Mutations in a nanobody designed against a phage GroES-family protein

The target was a GroES chaperonin family protein from an uncultured Caudovirales phage.

Target sequence: MLINKNTVASGDIACFKLVNGDEIVAKVVELLGDGFLVNRPCTVIPSQQGLGLMQSLISADINTNITLSKSHVIMYAPVITDIENHYIRTTTGIQPAKSGIIT

Starting nanobody, numbered sequentially rather than by an antibody scheme: QVQLQESGGGLVQPGGSLRLSCAASGSTSLIDLMGWYRQAPGKQRELVAAIDTDGNTEYADSVKGRFTISRDNAKNTVYLQMNSLKPEDTAVYYCTAEDFEGMWFYWGQGTQVTVSS

Predicted complex (target, then binder):
Amino acid sequence: MLINKNTVASGDIACFKLVNGDEIVAKVVELLGDGFLVNRPCTVIPSQQGLGLMQSLISADINTNITLSKSHVIMYAPVITDIENHYIRTTTGIQPAKSGIIT
Amino acid sequence: QVQLQESGGGLVQPGGSLRLSCAASGSTSLIDLMGWYRQAPGKQRELVAAIDTDGNTEYADSVKGRFTISRDNAKNTVYLQMNSLKPEDTAVYYCTAEDFEGMWFYWGQGTQVTVSS
């Protein structure tokens, strides 16, 4: 199994554009042959000067890894640094950076 | 929704100083963390400094001791005092804001800082 051109790897926070037009941000747990195993998928809600992240499956156990089918993903990529930091803060309640920030 | 307006960028010689300001308007009552990211040409954005409503701060290692972030909660305004500027500080500086509960992240249009002789 060789992943030469894949810009997304296990452990990454990535965005996924779905066939229905939604964009999802999630932590990639594992790359599957037919999709992605992800944790804490959030649907992107666009704003003129920002974005919101809303849990994609609000009735599912928040700790459950979720399969995202590749057949319904148009495109995907790692997120930019400021969105990665925001996602981590939102999904864990812990700032991943240094001391001095209390969230 | 929140709108962010940056000001204070410009051209400065190495060793000089600039002060950036960013005012937030709109639905500002839930904003917790405000801060600054910067992006140099061909690079990804990086955190520069952040400050929460209680005054707790974080700085990138590359700016510690030279940059100071501060905040006026009554005006919903964050400031970045940049001293001892170096050419590697040249970038577009983006103001950012995050709210406590709504998972909202906002950024401004950016202000250019150029440090060259």

All structures and binding outcomes below were computed predictions, not measurements.

The first candidate carried N56H in CDR2, where Asn56 had no lasting contact with the target. It ranked level with the starting design, which remained the reference, meaning the best design so far. His56 only grazed target Ile102, probably too lightly to matter.

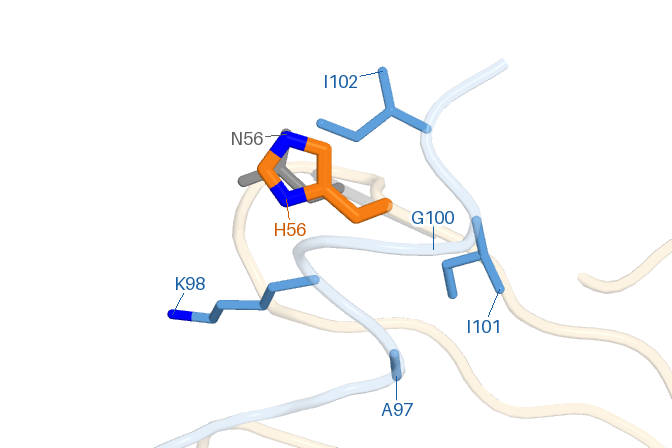
N56H near target Ala97, Lys98, Gly100, Ile101 and Ile102, with the old side chain in gray, the new one in orange and target residues in blue. Dashes in these pictures mark polar contacts in a single prediction; a bond that most other predictions lack is treated as absent in the text.

D99N removed a negative charge from CDR3, where Asp99 lightly touched target Arg89. The candidate was predicted to bind more tightly and became the reference. Asn99 brushed target His86 instead, and binder Asp32 lost its salt bridge to target Arg89. These contacts did not explain the gain.

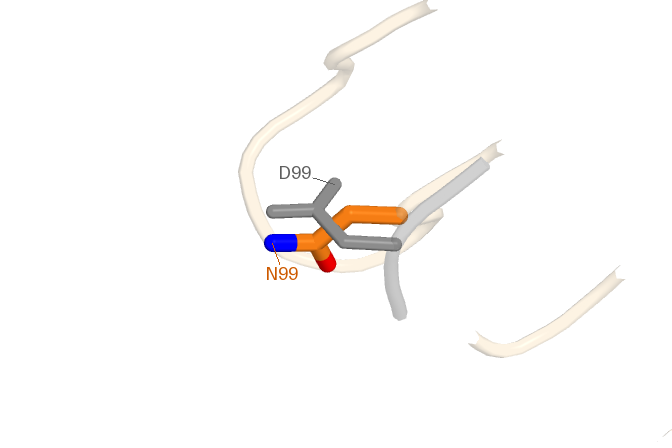
Close-up of D99N in the binder.

Y106F removed the hydroxyl from CDR3 Tyr106, which skimmed target Ser47, Gln49 and Gly50. This candidate scored below the reference and was dropped. Phe106 made the same faint contacts, so they offered no explanation, although a polar group on the ring may have suited this largely polar patch.

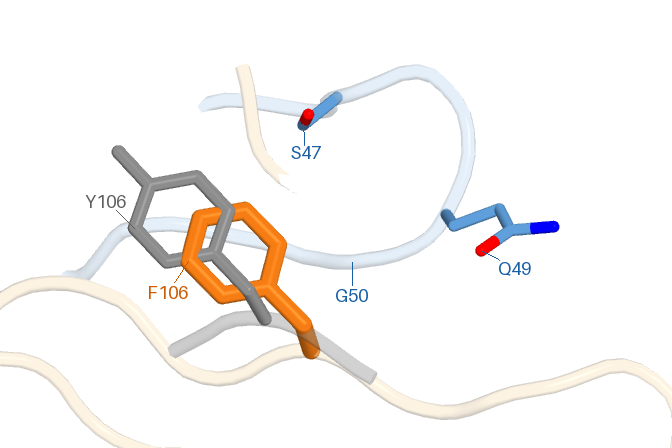
Y106F beside target Ser47, Gln49 and Gly50.

M103V shortened a CDR3 side chain. Met103 lay against target Leu53 and Thr90, and its backbone hydrogen-bonded to the Leu53 backbone and to target His86. The candidate ranked lower, and methionine was retained. Val103 kept both hydrogen bonds but rested on target Met54 instead, while binder Trp107 lost its packing against target Ile83. Valine was probably too short to span the target's Leu53 strand and Thr90 helix.

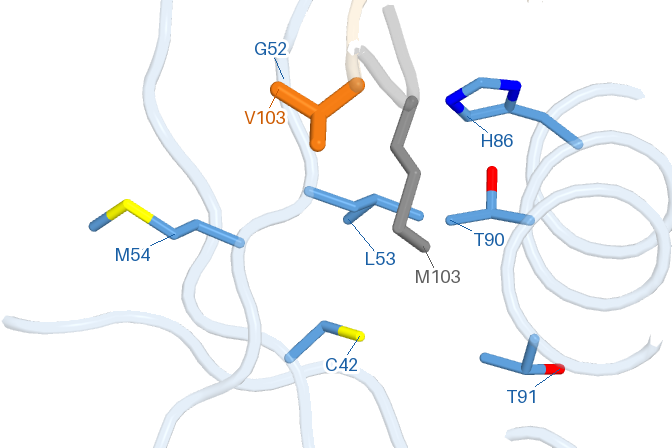
M103V among target Leu53, Met54, His86 and Thr90.

L30D and W104R were introduced together. Leu30 in CDR1 had no stable target contact, whereas Trp104 in CDR3 covered target Ile45, Ser47, Leu51 and Gly52. The candidate ranked far lower and was discarded. Its complex could not be modeled reliably, so no new contacts could be assigned. Replacing a broad aromatic ring with a charged group on a mostly nonpolar surface was the likelier cause, but the mutations were not tested separately.

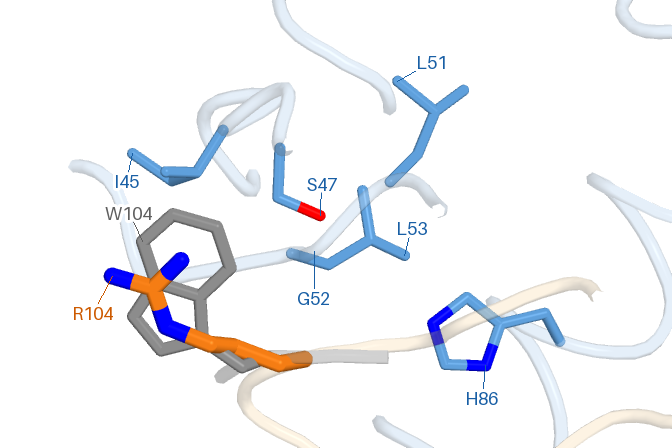
W104R with target Ile45, Ser47, Leu51, Gly52, Leu53 and His86.

E58N replaced CDR2 Glu58, which just reached target Arg89, with a shorter, neutral residue. Predicted binding was weaker, and the reference stood. The nanobody shifted on the target, leaving Asn58 in light contact with target Pro96, Lys98, Ser99 and Gly100, and binder Asp32 regained its salt bridge to Arg89. A negative charge at position 58 may have helped hold the earlier orientation.

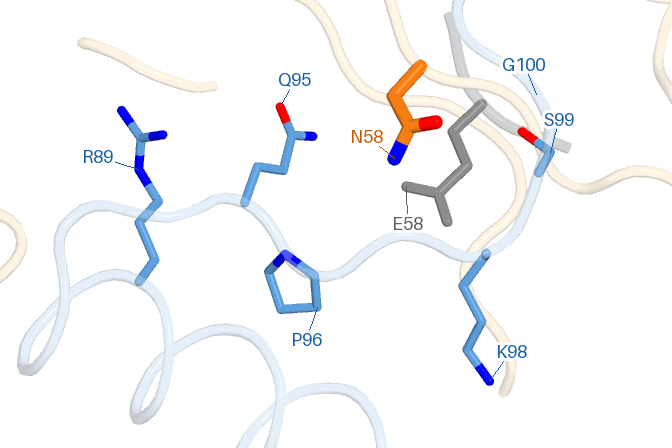
E58N near target Arg89, Gln95, Pro96, Lys98, Ser99 and Gly100.

The next candidate combined L33Q in CDR1 with E58G. Leu33 rested against target Arg89, which Glu58 touched only marginally. The pair scored below the reference and was not kept. Gln33 hydrogen-bonded to the backbone of target Ala97, and Gly58 grazed target Pro96, Ala97, Gly100 and Ile102. Binder Leu47 gained packing against target Pro96 and Ile102, and binder Asp52 formed a salt bridge with target Lys98, but binder Tyr37 lost its packing with target Thr81. The new contacts along the target's C-terminal stretch apparently did not repay the losses on its helix.

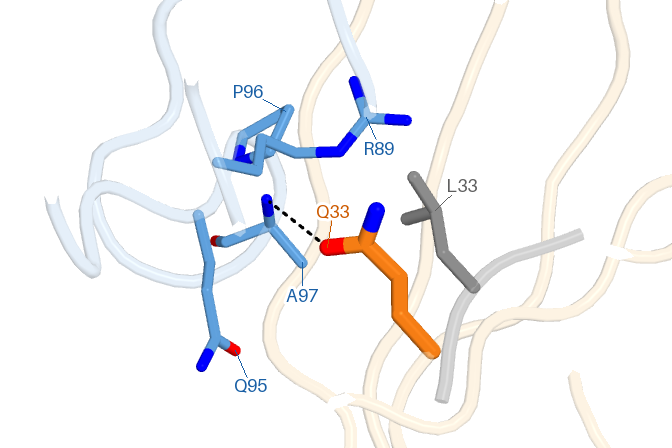
L33Q with target Arg89, Gln95, Pro96 and Ala97.

G102N and Y106W enlarged two CDR3 residues. Gly102 had a glancing contact with target Leu53, as Tyr106 did with target Ser47, Gln49 and Gly50. The candidate ranked higher, and both mutations were carried forward. Asn102 and Trp106 kept the same light contacts, while two binder framework residues engaged target Asp82 further, Arg45 by packing and Trp107 by a hydrogen bond. The benefit may have come indirectly from a better-seated CDR3, and it could not be assigned to either mutation.

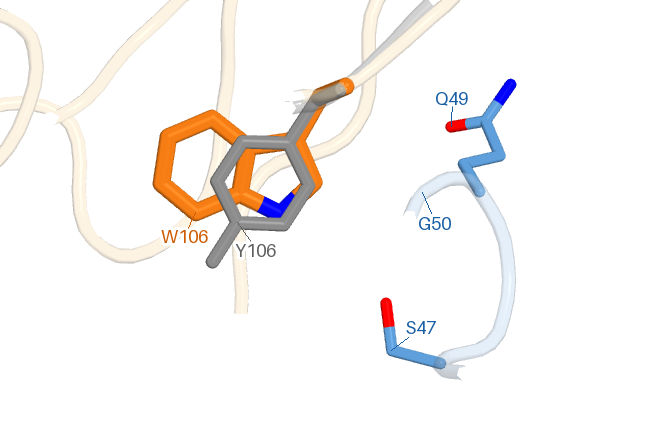
Y106W beside target Ser47, Gln49 and Gly50.

E98Y and F105V also both lay in CDR3. Glu98 sat against target His86 and Arg89, with a hydrogen bond to the first and a salt bridge to the second. Phe105 paired its backbone with that of target Leu51 and set its ring against target Asp82, Ile83 and His86. The candidate scored far below the reference and was set aside. No dependable binding arrangement emerged. Losing the carboxylate that complemented Arg89 was a plausible cause, though the small valine could also have left a gap.

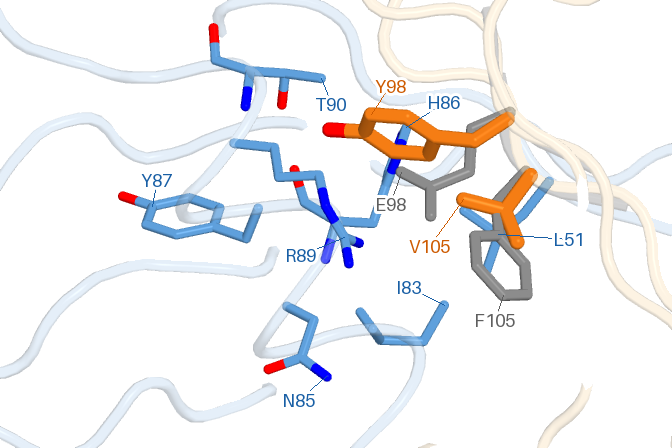
F105V and E98Y superimposed on the reference pose, with target Leu51, Ile83, His86 and Arg89.

F105I alone exchanged that same ring, which contacted target Asp82, Ile83 and His86, for a branched aliphatic side chain. Binding was predicted to be tighter, making this the new reference. Ile105 preserved the backbone bond to target Leu51 and the packing with Asp82 and His86, but leaned on Leu51 in place of Ile83. Binder Trp107 also gained packing against Asp82. Isoleucine may have fitted the space between the target's strand and helix more closely.

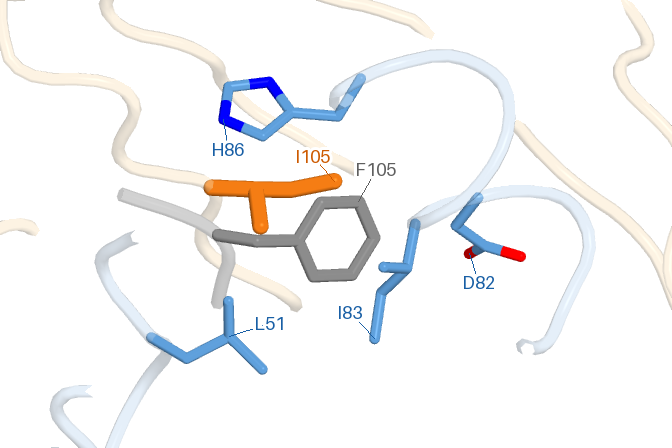
F105I among target Leu51, Asp82, Ile83 and His86.

D52Y in CDR2 was paired with N99D, which restored the starting residue in CDR3. Asp52 had no persistent target contact, and Asn99 brushed target His86 and Thr90. This candidate scored above the reference and replaced it. Tyr52 settled against target Pro96, while Asp99 only grazed His86. A neutral ring may have suited position 52 better than a carboxylate, but the effects of the two mutations were not separated.

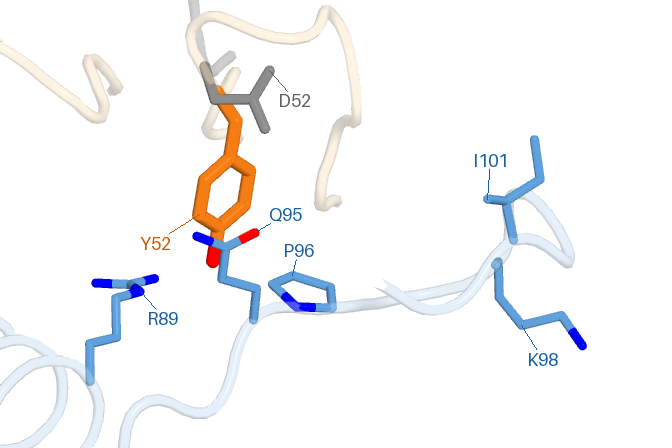
D52Y near target Arg89, Gln95, Pro96, Lys98 and Ile101.

Y52F took the hydroxyl off binder Tyr52, which lay against target Pro96. The ranking was essentially unchanged, and tyrosine stayed. Phe52 made the same contact, suggesting that the hydroxyl contributed little.

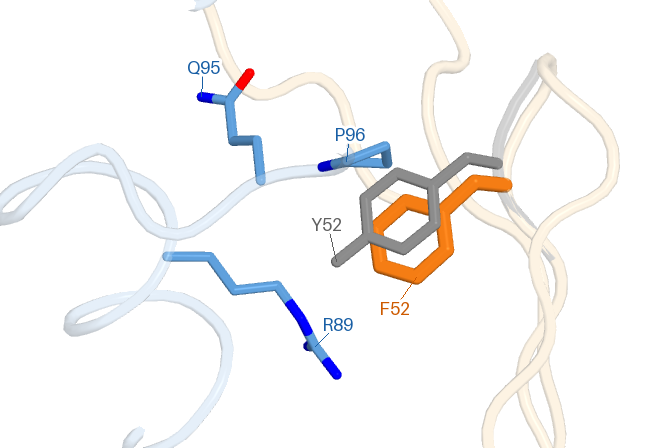
Y52F with target Arg89, Gln95 and Pro96.

T96I and D99N were then combined in CDR3, where Thr96 lightly touched target Asp82 and Asp99 lightly touched target His86. The candidate was predicted to bind more weakly, and neither mutation was kept. Ile96 still skimmed Asp82, Asn99 skimmed target His86 and Thr90, and the backbone of binder Trp104 lost a hydrogen bond to His86. Because D99N had helped earlier, the larger, nonpolar isoleucine beside Asp82 was the likelier cause, although Asn99 might have behaved differently in this background.

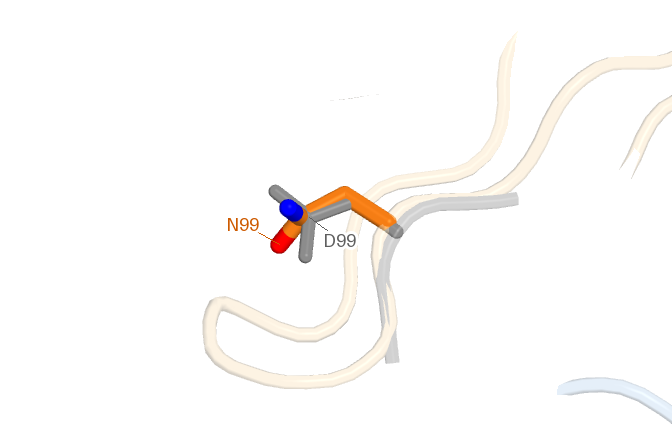
Close-up of the binder's D99N mutation.

Y52D and I105F returned two binder positions to their starting residues. Tyr52 contacted target Pro96, and Ile105 contacted target Leu51, Asp82 and His86. The candidate ranked lower, leaving the reference in place. Asp52 found no regular partner, and Phe105 kept its backbone bond but again packed with target Ile83 in place of Leu51. Binder Glu98 gained packing against target Arg89, while binder Trp104 lost its backbone bond to His86 and binder Trp106 lost its packing with target Gln49 and Gly50. The result agreed with the earlier gains and suggested that these positions, one or both, influenced how the rest of CDR3 sat.

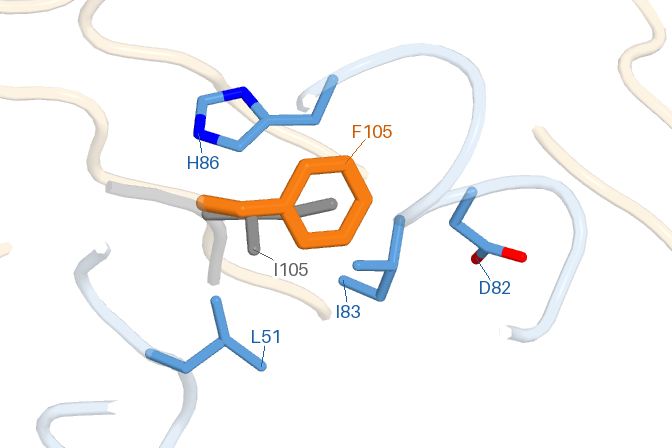
I105F among target Leu51, Asp82, Ile83 and His86.

T96R put a long, positive side chain in place of binder Thr96, which just reached target Asp82. Predicted binding was far weaker, and the mutation was rejected. Arg96 formed a salt bridge with Asp82 but also approached the positive target Arg89. The nanobody shifted, binder Glu98 came close to the similarly charged Asp82, and binder Tyr37 lost its packing with target Thr81 and Asp82 and its hydrogen bond to target Asn85. Repulsion and the displaced framework probably outweighed the new ion pair.

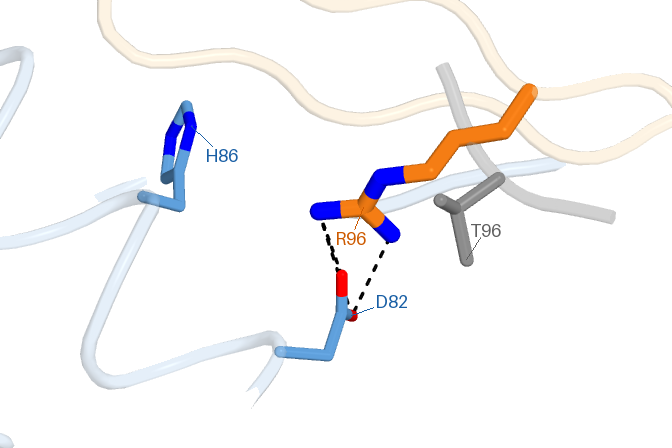
T96R beside target Asp82 and His86.

W104N and I105L altered adjacent CDR3 residues. Trp104 covered target Ile45, Ser47, Gly50, Leu51 and Gly52 and bonded through its backbone to target His86, while Ile105 lay against target Leu51, Asp82 and His86. The candidate scored below the reference and was not carried forward. Asn104 only brushed Leu51, Gly52 and His86, and binder Trp106 lost its packing with Gly50. Leu105 kept the backbone bond to Leu51 and, like phenylalanine, contacted target Asp82, Ile83 and His86. Loss of the broad indole surface was probably the larger cost, though leucine may have added to it.

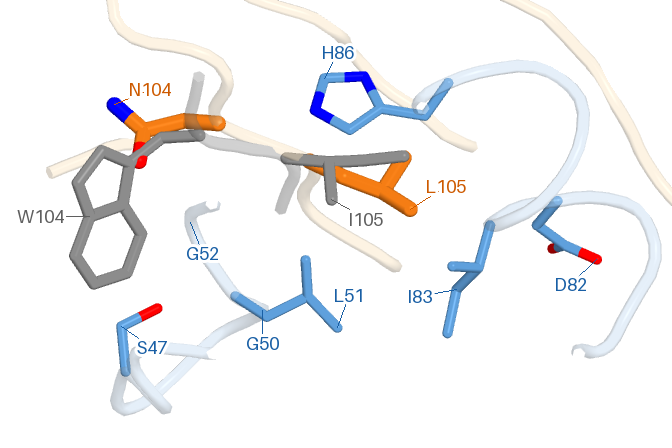
I105L and W104N with target Ser47, Gly50, Leu51, Gly52, Asp82, Ile83 and His86.

L33W was tested with I105Q. Binder Leu33 leaned on target Arg89, and Ile105 sat among target Leu51, Asp82 and His86. This candidate ranked far lower and was discarded. Trp33 still contacted Arg89. Gln105 kept the Leu51 backbone bond and the His86 contact and hydrogen-bonded to the Asp82 backbone, but no longer packed against Leu51 or Asp82. The binder also lost Tyr37's packing with target Thr81, Trp104's backbone bond to His86 and a salt bridge that Glu58 made to Arg89 in the reference. A polar amide may have fitted poorly at position 105, or the bulky Trp33 may have disturbed its neighbors.

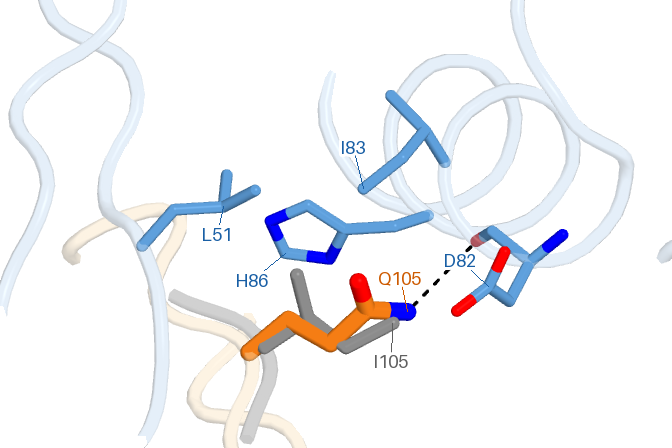
I105Q among target Leu51, Asp82, Ile83 and His86.

D54N neutralized Asp54, a CDR2 residue without a consistent target contact. The candidate scored on a par with the reference, which was retained. Asn54 was equally unengaged, so the charge there appeared to matter little.

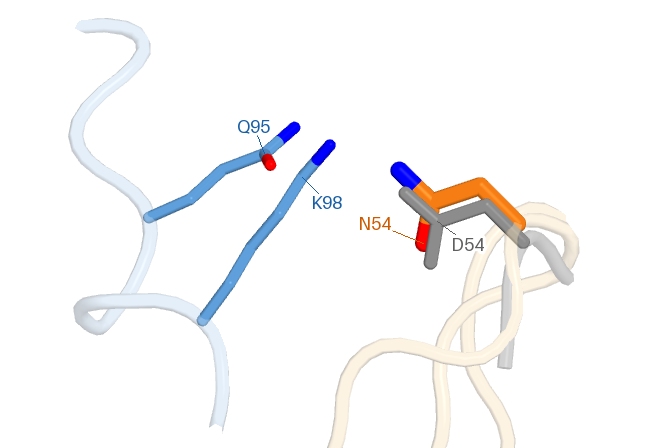
D54N near target Gln95 and Lys98.

Y52H substituted a smaller, more polar ring for binder Tyr52, which rested on target Pro96. Predicted binding was about the same, and the reference was kept. His52 had no lasting target contact, which suggested that packing against Pro96 was dispensable and was not by itself the source of the earlier gain.

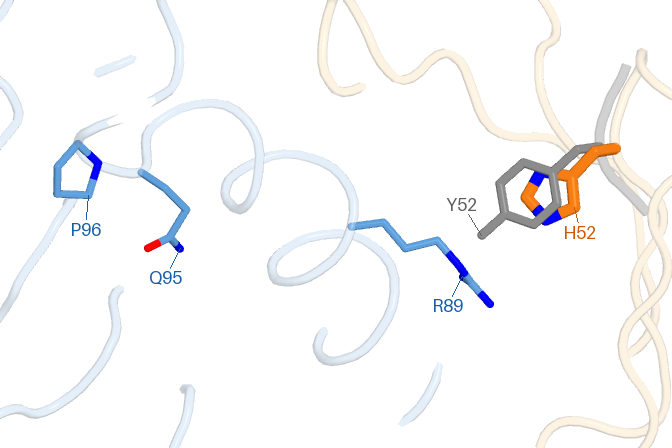
Y52H with target Arg89, Gln95 and Pro96.

The best design overall was the reference established by D52Y and N99D. It differed from the start by D52Y, G102N, F105I and Y106W, with position 99 back at aspartate. It ranked far higher than the starting nanobody, and its interface was modeled with confidence.

Final sequence: QVQLQESGGGLVQPGGSLRLSCAASGSTSLIDLMGWYRQAPGKQRELVAAIYTDGNTEYADSVKGRFTISRDNAKNTVYLQMNSLKPEDTAVYYCTAEDFENMWIWWGQGTQVTVSS

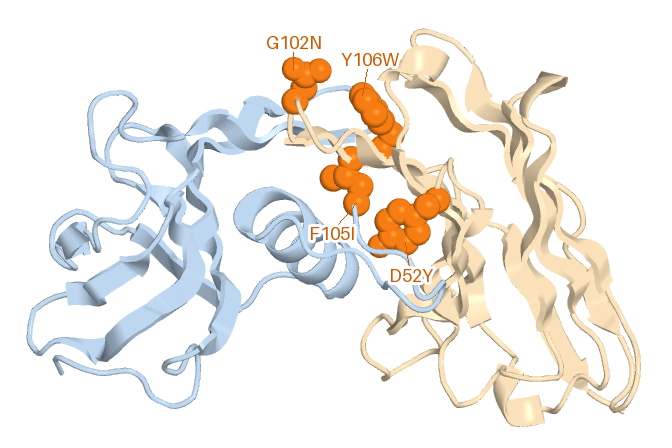
The whole final complex, with the target in pale blue, the binder in pale orange and side chains that differ from the start as orange spheres.

Taken together, the predictions favored a binder that engaged both the target's Gly50–Leu53 strand and its helix bearing Asp82, His86 and Arg89. The backbones of binder residues 103, 105 and 107 paired with target Leu53, Leu51 and Gln49, respectively. The preferred side chains along this binder segment were a long, flexible methionine at 103, a broad tryptophan at 104 and a branched, nonpolar isoleucine at 105, with framework Trp107 touching both strand and helix. Asn102 and Trp106 were favored as a pair. On the helix, the modeled charges were complementary: binder Glu58 and Glu98 met target Arg89, and binder Arg45 met target Asp82, supported by packing from binder Leu33, Tyr37 and Phe100. Binder position 52 accepted tyrosine, phenylalanine or histidine, and the mutations tried at 54 and 56 made little difference.

The predictions disfavored valine at binder position 103, phenylalanine at 106, removal of the Glu58 carboxylate and, most strongly among single mutations, arginine at 96. Candidates that replaced Trp104 or Glu98, or put glutamine at 105, also ranked lower or far lower, though each carried a second mutation. A new hydrogen bond or salt bridge did not improve predicted binding when it came at the cost of the framework's packing against the target helix.